# Substitutions in a minibinder against a bacterial cyclase domain protein

The starting design is an 88-residue minibinder that rests its second and third helices against a bacterial adenylate/guanylate cyclase domain-containing protein.

Starting design: GAFERRLFRMLRRARNEADYRRAVAYAAGGFYRAVARLLDHRARAGEDEEDRDRNDELLMQWREALSLLMEAYNQMMAFIRRERRRRQ

Target, possibly one domain of the full protein: MLSGLRFFIRINSADLVGFTQLSEKILPEDLVILLNKIFSEFDKLSDRHGLEKIKTIGDAYMVASGLPTPRADHAKAAAEMALDMQQEISKFNLQHNFELCIRIGINTGPVVAGVIGTKKYIYDLWGDAVNTASRMESHGIPGTIQVSTKTYDLLHNQYIFKERGSIVVKGKGEMKTYLLIGRKV

The two are predicted to dock like this:
């Protein structure tokens, strides 16, 4: 068992909004085919940006920036990944005549990383920063990229944000959040 | 839980395409029930903390059921592809 390593984290969690409604209308096998296609494209994006794919959970896709090797531009890489993911879903919708939206949550902070299992090893992340990123996604607005204040502070000089206001995060109270709109020219 | 354990047992014991299709159907049944529970809750839920916590719990169950369905389907397709190569 590898003990954890603590770094600043990015996080994204892509929840395919409307996917639950779509699942009523298409065969389960076709749903799996669709997800495999989408995740394959996200895998290419992760590789291009040098991000570490952690896992998928159903329709959610989890990546880390600045792991396993720290990088000074970890927040920028996460933002670029998120912007590219939104564009990829737009392309996918046009190609297949779908109206899927994704919600993306990004947080920056220290995490514990490790490998679990004896037969099938799973690389995973733990800590408060991971939970916060999940809350950025789950409390987000469909089709948007919601980031924590910590992530905003690292990126506001390079990217255009819209302040969203506060959300209540269980166990942490109110947290101010921002929506990543795009790159500054 | 018991659902996940039975599914993985079916997959371990699968010897032919029909066995895999039964495992996929079993996983699809579990996934369909998770969809039903989530959508039923959303149809009647408010915005209070308890309703949001329950939605999050049901959404995680939905995501896990979908992961299991994907695993079963992907194993079936790997088997089919392997059999196609062997027969060629």
């Amino acid at each position: 068992m590898l003990s954890g390593l603590r770094f600043f984290i990015r996080i994204n969690s892509a929840d395919l909004v409307g996917f639950t409604q779509l699942s009523e209308k298409i065969l389960p096998e076709d749903l799996v085919i669709l997800l495999n296609k989408i995740f394959s494209e996200f895998d290419k994006l992760s590789d291009r940006h040098g991000l570490e794919k952690i896992k998928t959970i159903g329709d959610a896709y989890m990546v880390a920036s600045g792991l396993p090797t720290p990088r000074a531009d970890h927040a920028k890489a996460a933002a670029e990944m998120a912007l590219d993911m939104q564009q990829e879903i737009s392309k996918f919708n046009l190609q297949h005549n779908f109206e899927l939206c994704i919600r993306i949550g990004i947080n920056t902070g220290p995490v514990v990383a490790g490998v679990i299992g004896t037969k099938k090893y799973i690389y995973d992340l733990w800590g408060d920063a991971v939970n916060t990123a999940s809350r950025m996604e789950s409390h987000g607005i469909p089709g948007t990229i919601q980031v924590s204040t910590k992530t905003y502070d690292l990126l506001h000089n390079q990217y255009i944000f819209k302040e969203r206001g506060s959300i209540v995060v269980k166990g942490k109270g109110e947290m101010k959040t921002y929506l990543l709109i795009g790159r500054k020219v | 839980g018991a659902f996940e354990r039975r599914l993985f047992r079916m997959l371990r014991r699968a010897r032919n395409e029909a066995d895999y299709r039964r495992a996929v159907a079993y996983a699809a049944g579990g996934f369909y029930r998770a969809v039903a529970r989530l959508l039923d809750h959303r149809a009647r839920a408010g915005e209070d903390e308890e309703d949001r916590d329950r939605n999050d719990e049901l959404l995680m169950q939905w995501r896990e059921a979908l992961s299991l369905l994907m695993e079963a389907y992907n194993q079936m397709m790997a088997f089919i592809r392997r059999e196609r190569r062997r027969r060629q």

Helix 3 supplies most of the interface. Its Leu66, Leu69, Met70 and Tyr73 cover a helical, largely nonpolar target surface that includes Pro28, Val32 and Leu35, while its Trp62 and Arg63 reach the target loop bearing Asp59. Helix 2 lies alongside, meeting target residues from Thr20 to Leu31.

All structures and outcomes here are computed predictions about the interface, not measurements. Each trial makes one substitution in the current lead, the best design so far, and is compared with it.

Trial 1. Binder Leu69, on helix 3, lies against target Pro28 and Val32. What does L69Y do?
Prediction: It is expected to reduce affinity, so the starting design remains the current lead. Tyr69 keeps both contacts and hydrogen-bonds to the backbone of target Glu29, but binder Arg21 loses its salt bridge to Glu29 and binder Ala28 leaves target Pro28. The larger ring may push helix 2 aside.

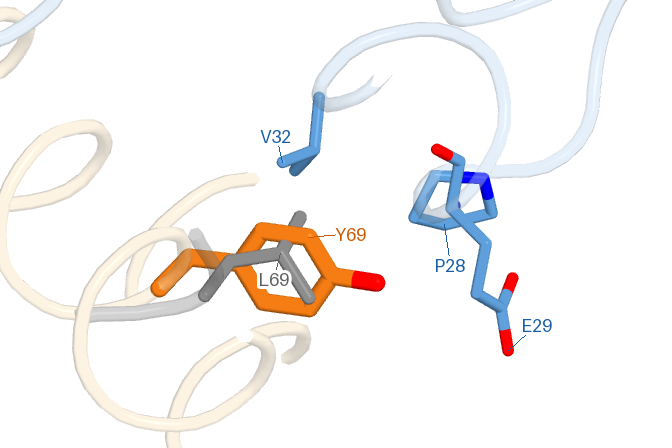
L69Y beside target Pro28, Glu29 and Val32, with the old side chain gray, the new one orange and target residues blue. Each close-up shows one of several predicted models, with close polar atoms joined by dashes; a bond that most other predictions lack is treated as absent in the text.

Trial 2. On helix 2, binder Phe31 covers target Ser23 and Leu31. How does the design fare with F31N?
Prediction: Predicted affinity decreases sharply, and Phe31 stays. The variant cannot be placed reliably on the target. A small polar amide probably cannot replace the nonpolar surface that the ring buries.

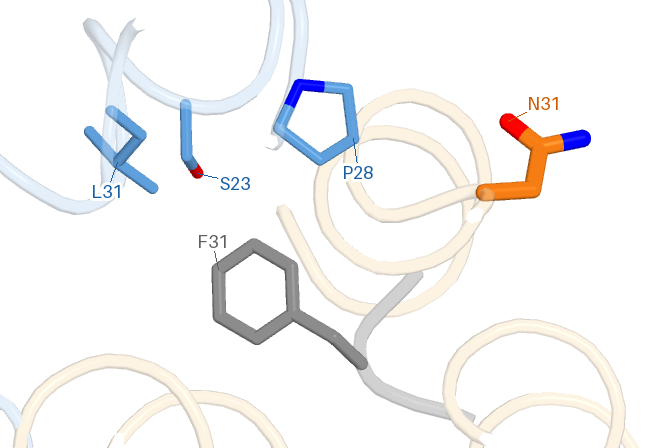
F31N, with the variant laid onto the earlier design's pose, near target Ser23, Pro28 and Leu31.

Trial 3. Binder Tyr73, on helix 3, spans target Glu29, Val32 and Ile33. What follows from Y73K?
Prediction: The substitution is predicted to be very damaging and is dropped. No dependable binding arrangement emerges. Although lysine could in principle pair with Glu29, this spot seems to need a broad ring over the two nonpolar side chains.

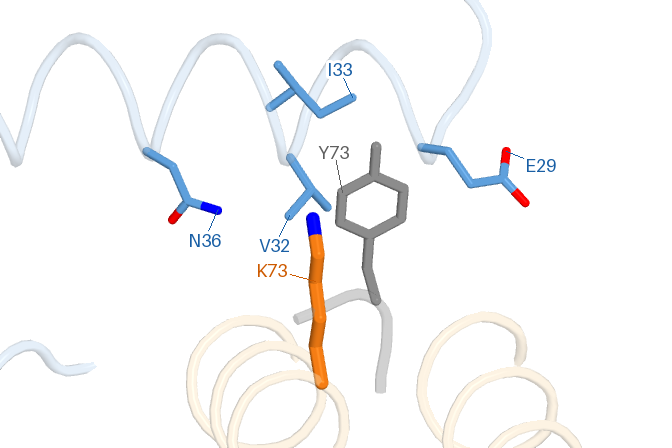
Y73K with target Glu29, Val32, Ile33 and Asn36.

Trial 4. Binder Glu49, early in helix 3, only grazes target Lys170. What is the effect of E49W?
Prediction: Expected affinity is about the same, and the current lead stands. Trp49 finds no lasting partner. Elsewhere, binder Asp53 and Leu59 gain packing against target Lys170 and Arg10, respectively, without evident benefit. Position 49 is probably too peripheral for a large ring to be buried.

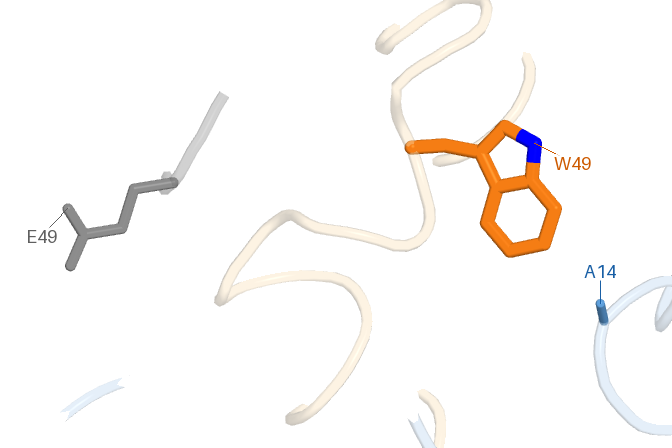
E49W, with the old binder laid onto the new pose and target Ala14 drawn.

Trial 5. Binder Glu71, also on helix 3, makes no persistent contact with the target. Does E71N change anything?
Prediction: It is predicted to be harmless, but offers no gain and is not kept. Asn71 is just as uninvolved, which suggests that the charge here matters little to the interface.

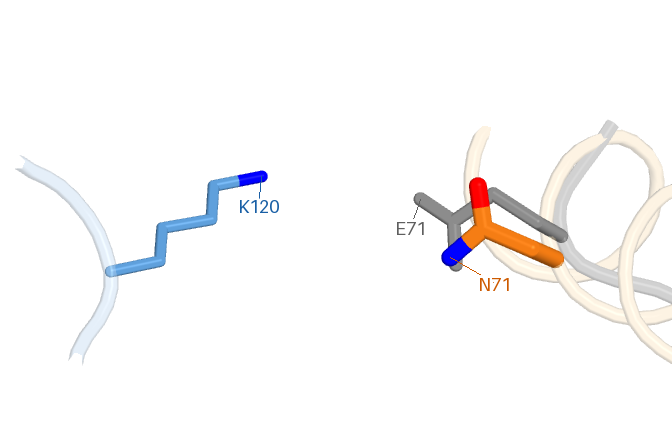
E71N with target Lys120.

Trial 6. Binder Tyr32, on helix 2, has no consistent partner on the target. What happens with Y32L?
Prediction: Predicted affinity increases, and this variant becomes the current lead. Leu32 and binder Phe31 both gain contact with target Pro28. Farther along, binder Leu38 meets target Thr20 and binder Arg42 hydrogen-bonds to it, though binder Arg21 loses its salt bridge to target Glu29. The smaller side chain may let helix 2 settle closer along much of its length.

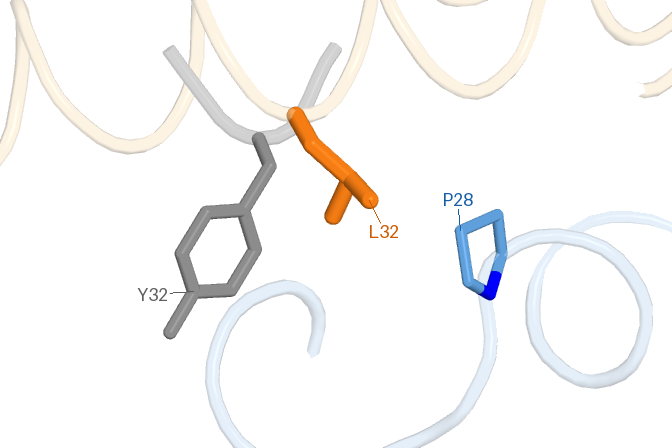
Y32L with target Pro28.

Trial 7. Binder Leu66, in the middle of helix 3, sits against target Leu35, Gly58 and Asp59. How does L66M compare?
Prediction: The variant is a poorer predicted binder, so Leu66 remains. Met66 reaches target Leu31 and Val32, keeps Leu35 and Gly58, and leaves Asp59. Reaching farther need not mean fitting better: branched leucine may match this space more closely, and flexible methionine generally costs more to hold still.

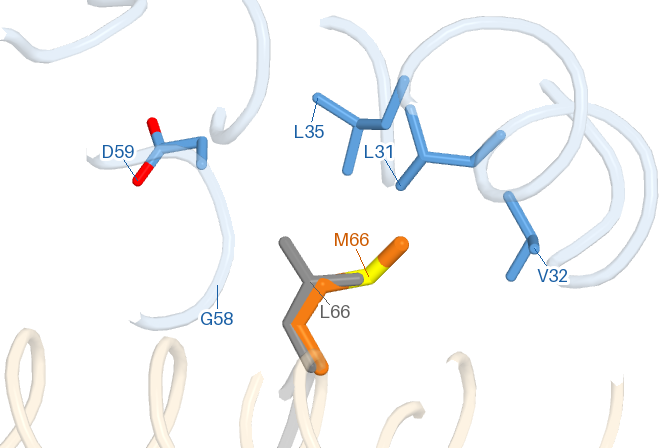
L66M among target Leu31, Val32, Leu35, Gly58 and Asp59.

Trial 8. In the current lead, binder Arg21 on helix 2 only brushes target Glu29. What comes of R21W?
Prediction: It is predicted to be harmful and is set aside. Trp21 has equally faint contact with Glu29, so the contacts do not explain the result. One possibility is that arginine attracts the acidic side chain even without a steady salt bridge.

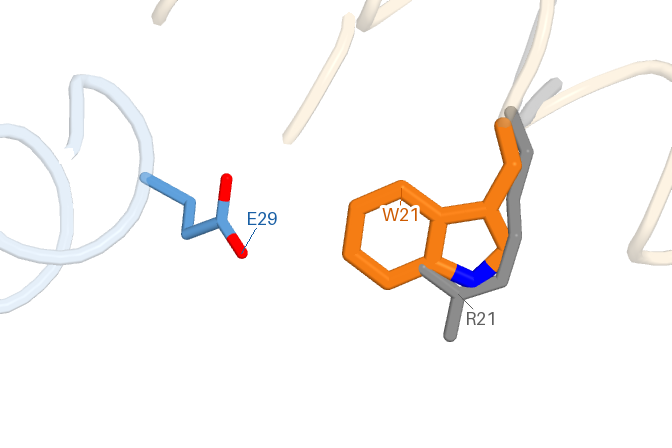
R21W with target Glu29.

Trial 9. Binder Ala28, on helix 2, rests its methyl group on the target's Pro28. What does A28L bring?
Prediction: It is expected to reduce affinity greatly and is not carried forward. Leu28 still touches the proline, but binder Leu32 and Leu69 both lose their hold on it. The extra bulk probably acts as a wedge between closely fitted surfaces.

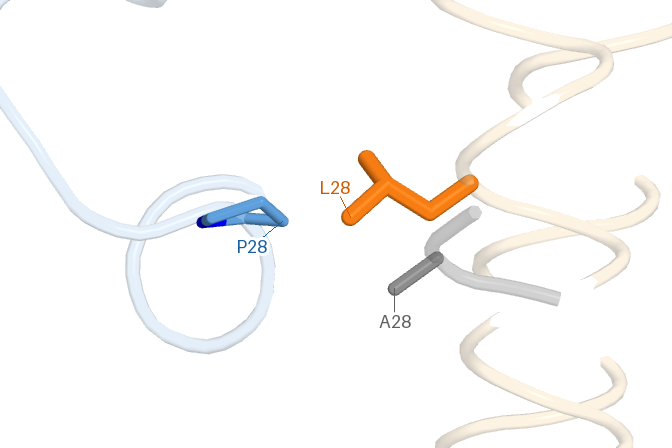
A28L with target Pro28.

Trial 10. Binder Ala28 is therefore still in place against target Pro28. What about A28S?
Prediction: This substitution is expected to enhance affinity, and it joins Y32L in the current lead. Ser28 keeps the proline contact and is presumably small enough to avoid the crowding seen with leucine. No new hydrogen bond to the target appears, and the contacts leave its advantage over alanine unexplained.

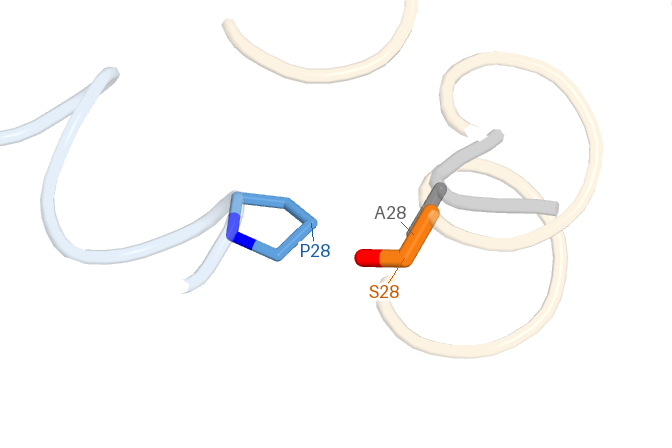
A28S with target Pro28.

Trial 11. Binder Arg63, on helix 3, lies along target Ile57 and Gly58, shares a backbone hydrogen bond with Gly58, and forms a salt bridge with Asp59. How does R63Y fare?
Prediction: The variant is a far poorer predicted binder and is discarded. Its position on the target becomes uncertain. Tyrosine removes the positive charge facing Asp59, and its rigid ring may fit badly where a flexible chain follows the loop.

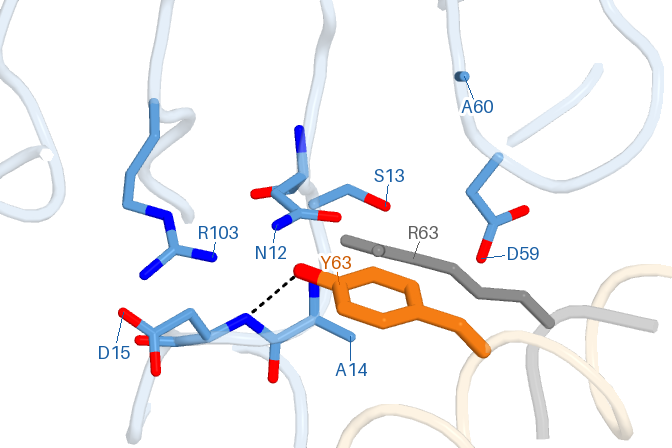
R63Y with target residues including Asn12, Asp15, Asp59, Ala60 and Arg103.

Trial 12. Binder Leu39, on helix 2, now leans on target Glu24. What results from L39A?
Prediction: It is predicted to be advantageous and enters the current lead alongside Y32L and A28S. Ala39 still contacts Glu24, and binder Val35 now does too. A shorter side chain may let the helix nestle closer to this polar part of the target.

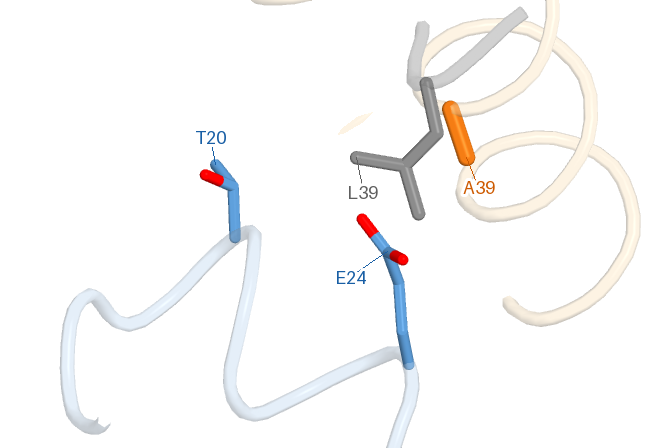
L39A with target Thr20 and Glu24.

Trial 13. Binder Arg63 still touches target Ile57 and Gly58 and pairs with Asp59. What does R63K do?
Prediction: It is predicted to be tolerated, with little change either way, and the current lead keeps arginine. Lys63 preserves the salt bridge and the Ile57 contact, although it leaves Gly58 and comes near the like charge of target Arg10. Set beside R63Y, this suggests that a flexible, positive side chain is the main requirement.

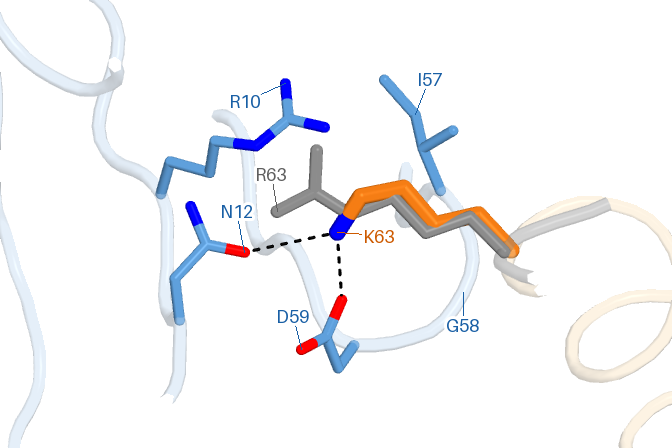
R63K with target Arg10, Asn12, Ile57, Gly58 and Asp59.

Trial 14. Binder Trp62, on helix 3, presses against target Phe19, Thr20, Ser23 and Asp59, and hydrogen-bonds to Ser23. Where does W62Y leave the design?
Prediction: Predicted affinity decreases, so Trp62 is retained. Tyr62 only skims those residues, and the hydrogen bond is gone. Binder Ala39 also parts from target Glu24, and binder Leu66 from target Leu31. A single ring apparently cannot fill the space that tryptophan's fused rings occupy.

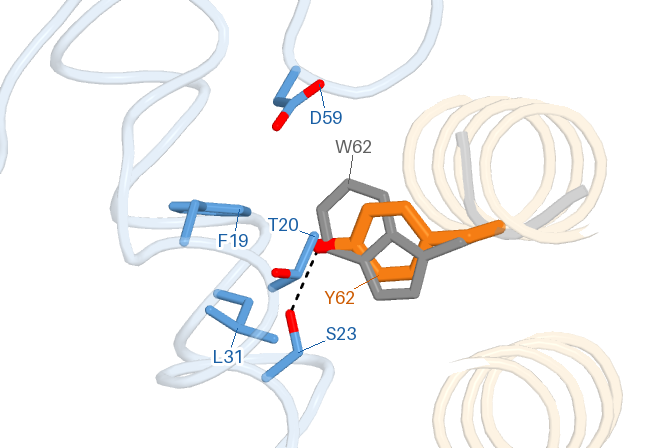
W62Y with target Phe19, Thr20, Ser23, Leu31 and Asp59.

Trial 15. In the current lead, binder Leu66 contacts target Leu31, Leu35 and Gly58. What is the effect of L66S?
Prediction: It is expected to reduce affinity and is not adopted. Ser66 keeps only a glancing contact with Gly58, while binder Trp62 picks up target Leu31. Serine probably leaves a nonpolar hollow underfilled. Together with L66M, this suggests that both leucine's size and its shape matter.

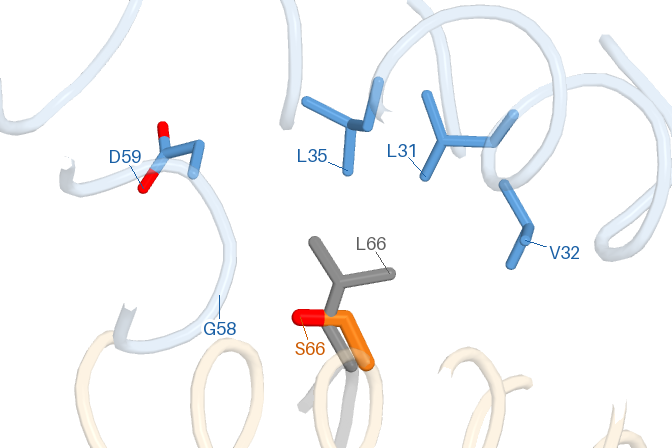
L66S among target Leu31, Val32, Leu35, Gly58 and Asp59.

Trial 16. Binder Trp62 lies between target Phe19, Thr20 and Ser23 and the acidic Asp59. What happens with W62R?
Prediction: The variant is a poorer predicted binder, and the current lead is unchanged. Arg62 touches Phe19 and forms a salt bridge with Asp59. Binder Asp56 also pairs with target Arg135, and binder Arg63 gains a backbone hydrogen bond to target Gly58 and contact with Ala60. On helix 2, however, Phe31 loses target Pro28, and Val35 loses target Ser23 and Glu24. The added polar contacts seem not to repay the loss of tryptophan's broad packing.

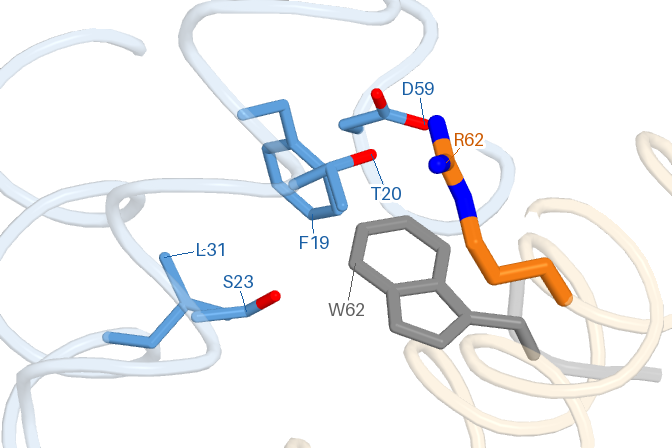
W62R with target Phe19, Thr20, Ser23, Leu31 and Asp59.

The best design of the series is the one from trial 12, carrying A28S, Y32L and L39A, and it is a far better predicted binder than the start.

Final design: GAFERRLFRMLRRARNEADYRRAVAYASGGFLRAVARLADHRARAGEDEEDRDRNDELLMQWREALSLLMEAYNQMMAFIRRERRRRQ

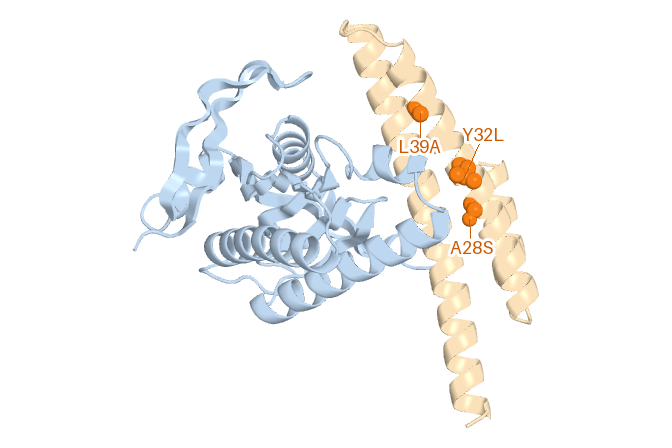
The whole final complex, with the target pale blue, the binder pale orange and the side chains changed by A28S, Y32L and L39A as orange spheres.

What, then, does this target want from a binder? The predictions favor a closely fitted nonpolar core: binder Phe31 over target Ser23, Pro28 and Leu31, binder Trp62 beside target Phe19 and Ser23, leucines at binder positions 66 and 69, and binder Tyr73 across target Val32 and Ile33. They also favor a flexible positive residue, arginine or lysine, at binder position 63 opposite target Asp59. Arginine is preferred to tryptophan at binder position 21, where it pairs with target Glu29 in the final design. Binder Met70 adds nonpolar packing, and binder Asp53, Ser67 and Asn74 add polar contacts, but these positions are untested.

On helix 2, the predictions favor modest side chains that appear to let the helix lie close: serine at 28, leucine at 32 and alanine at 39. They are indifferent to the substitutions tried at binder positions 49 and 71. They weigh against extra bulk at 28 or 69, against replacing the aromatic residues at 31, 62 and 73 or the leucine at 66, and against giving up well-fitted packing for an added hydrogen bond or salt bridge.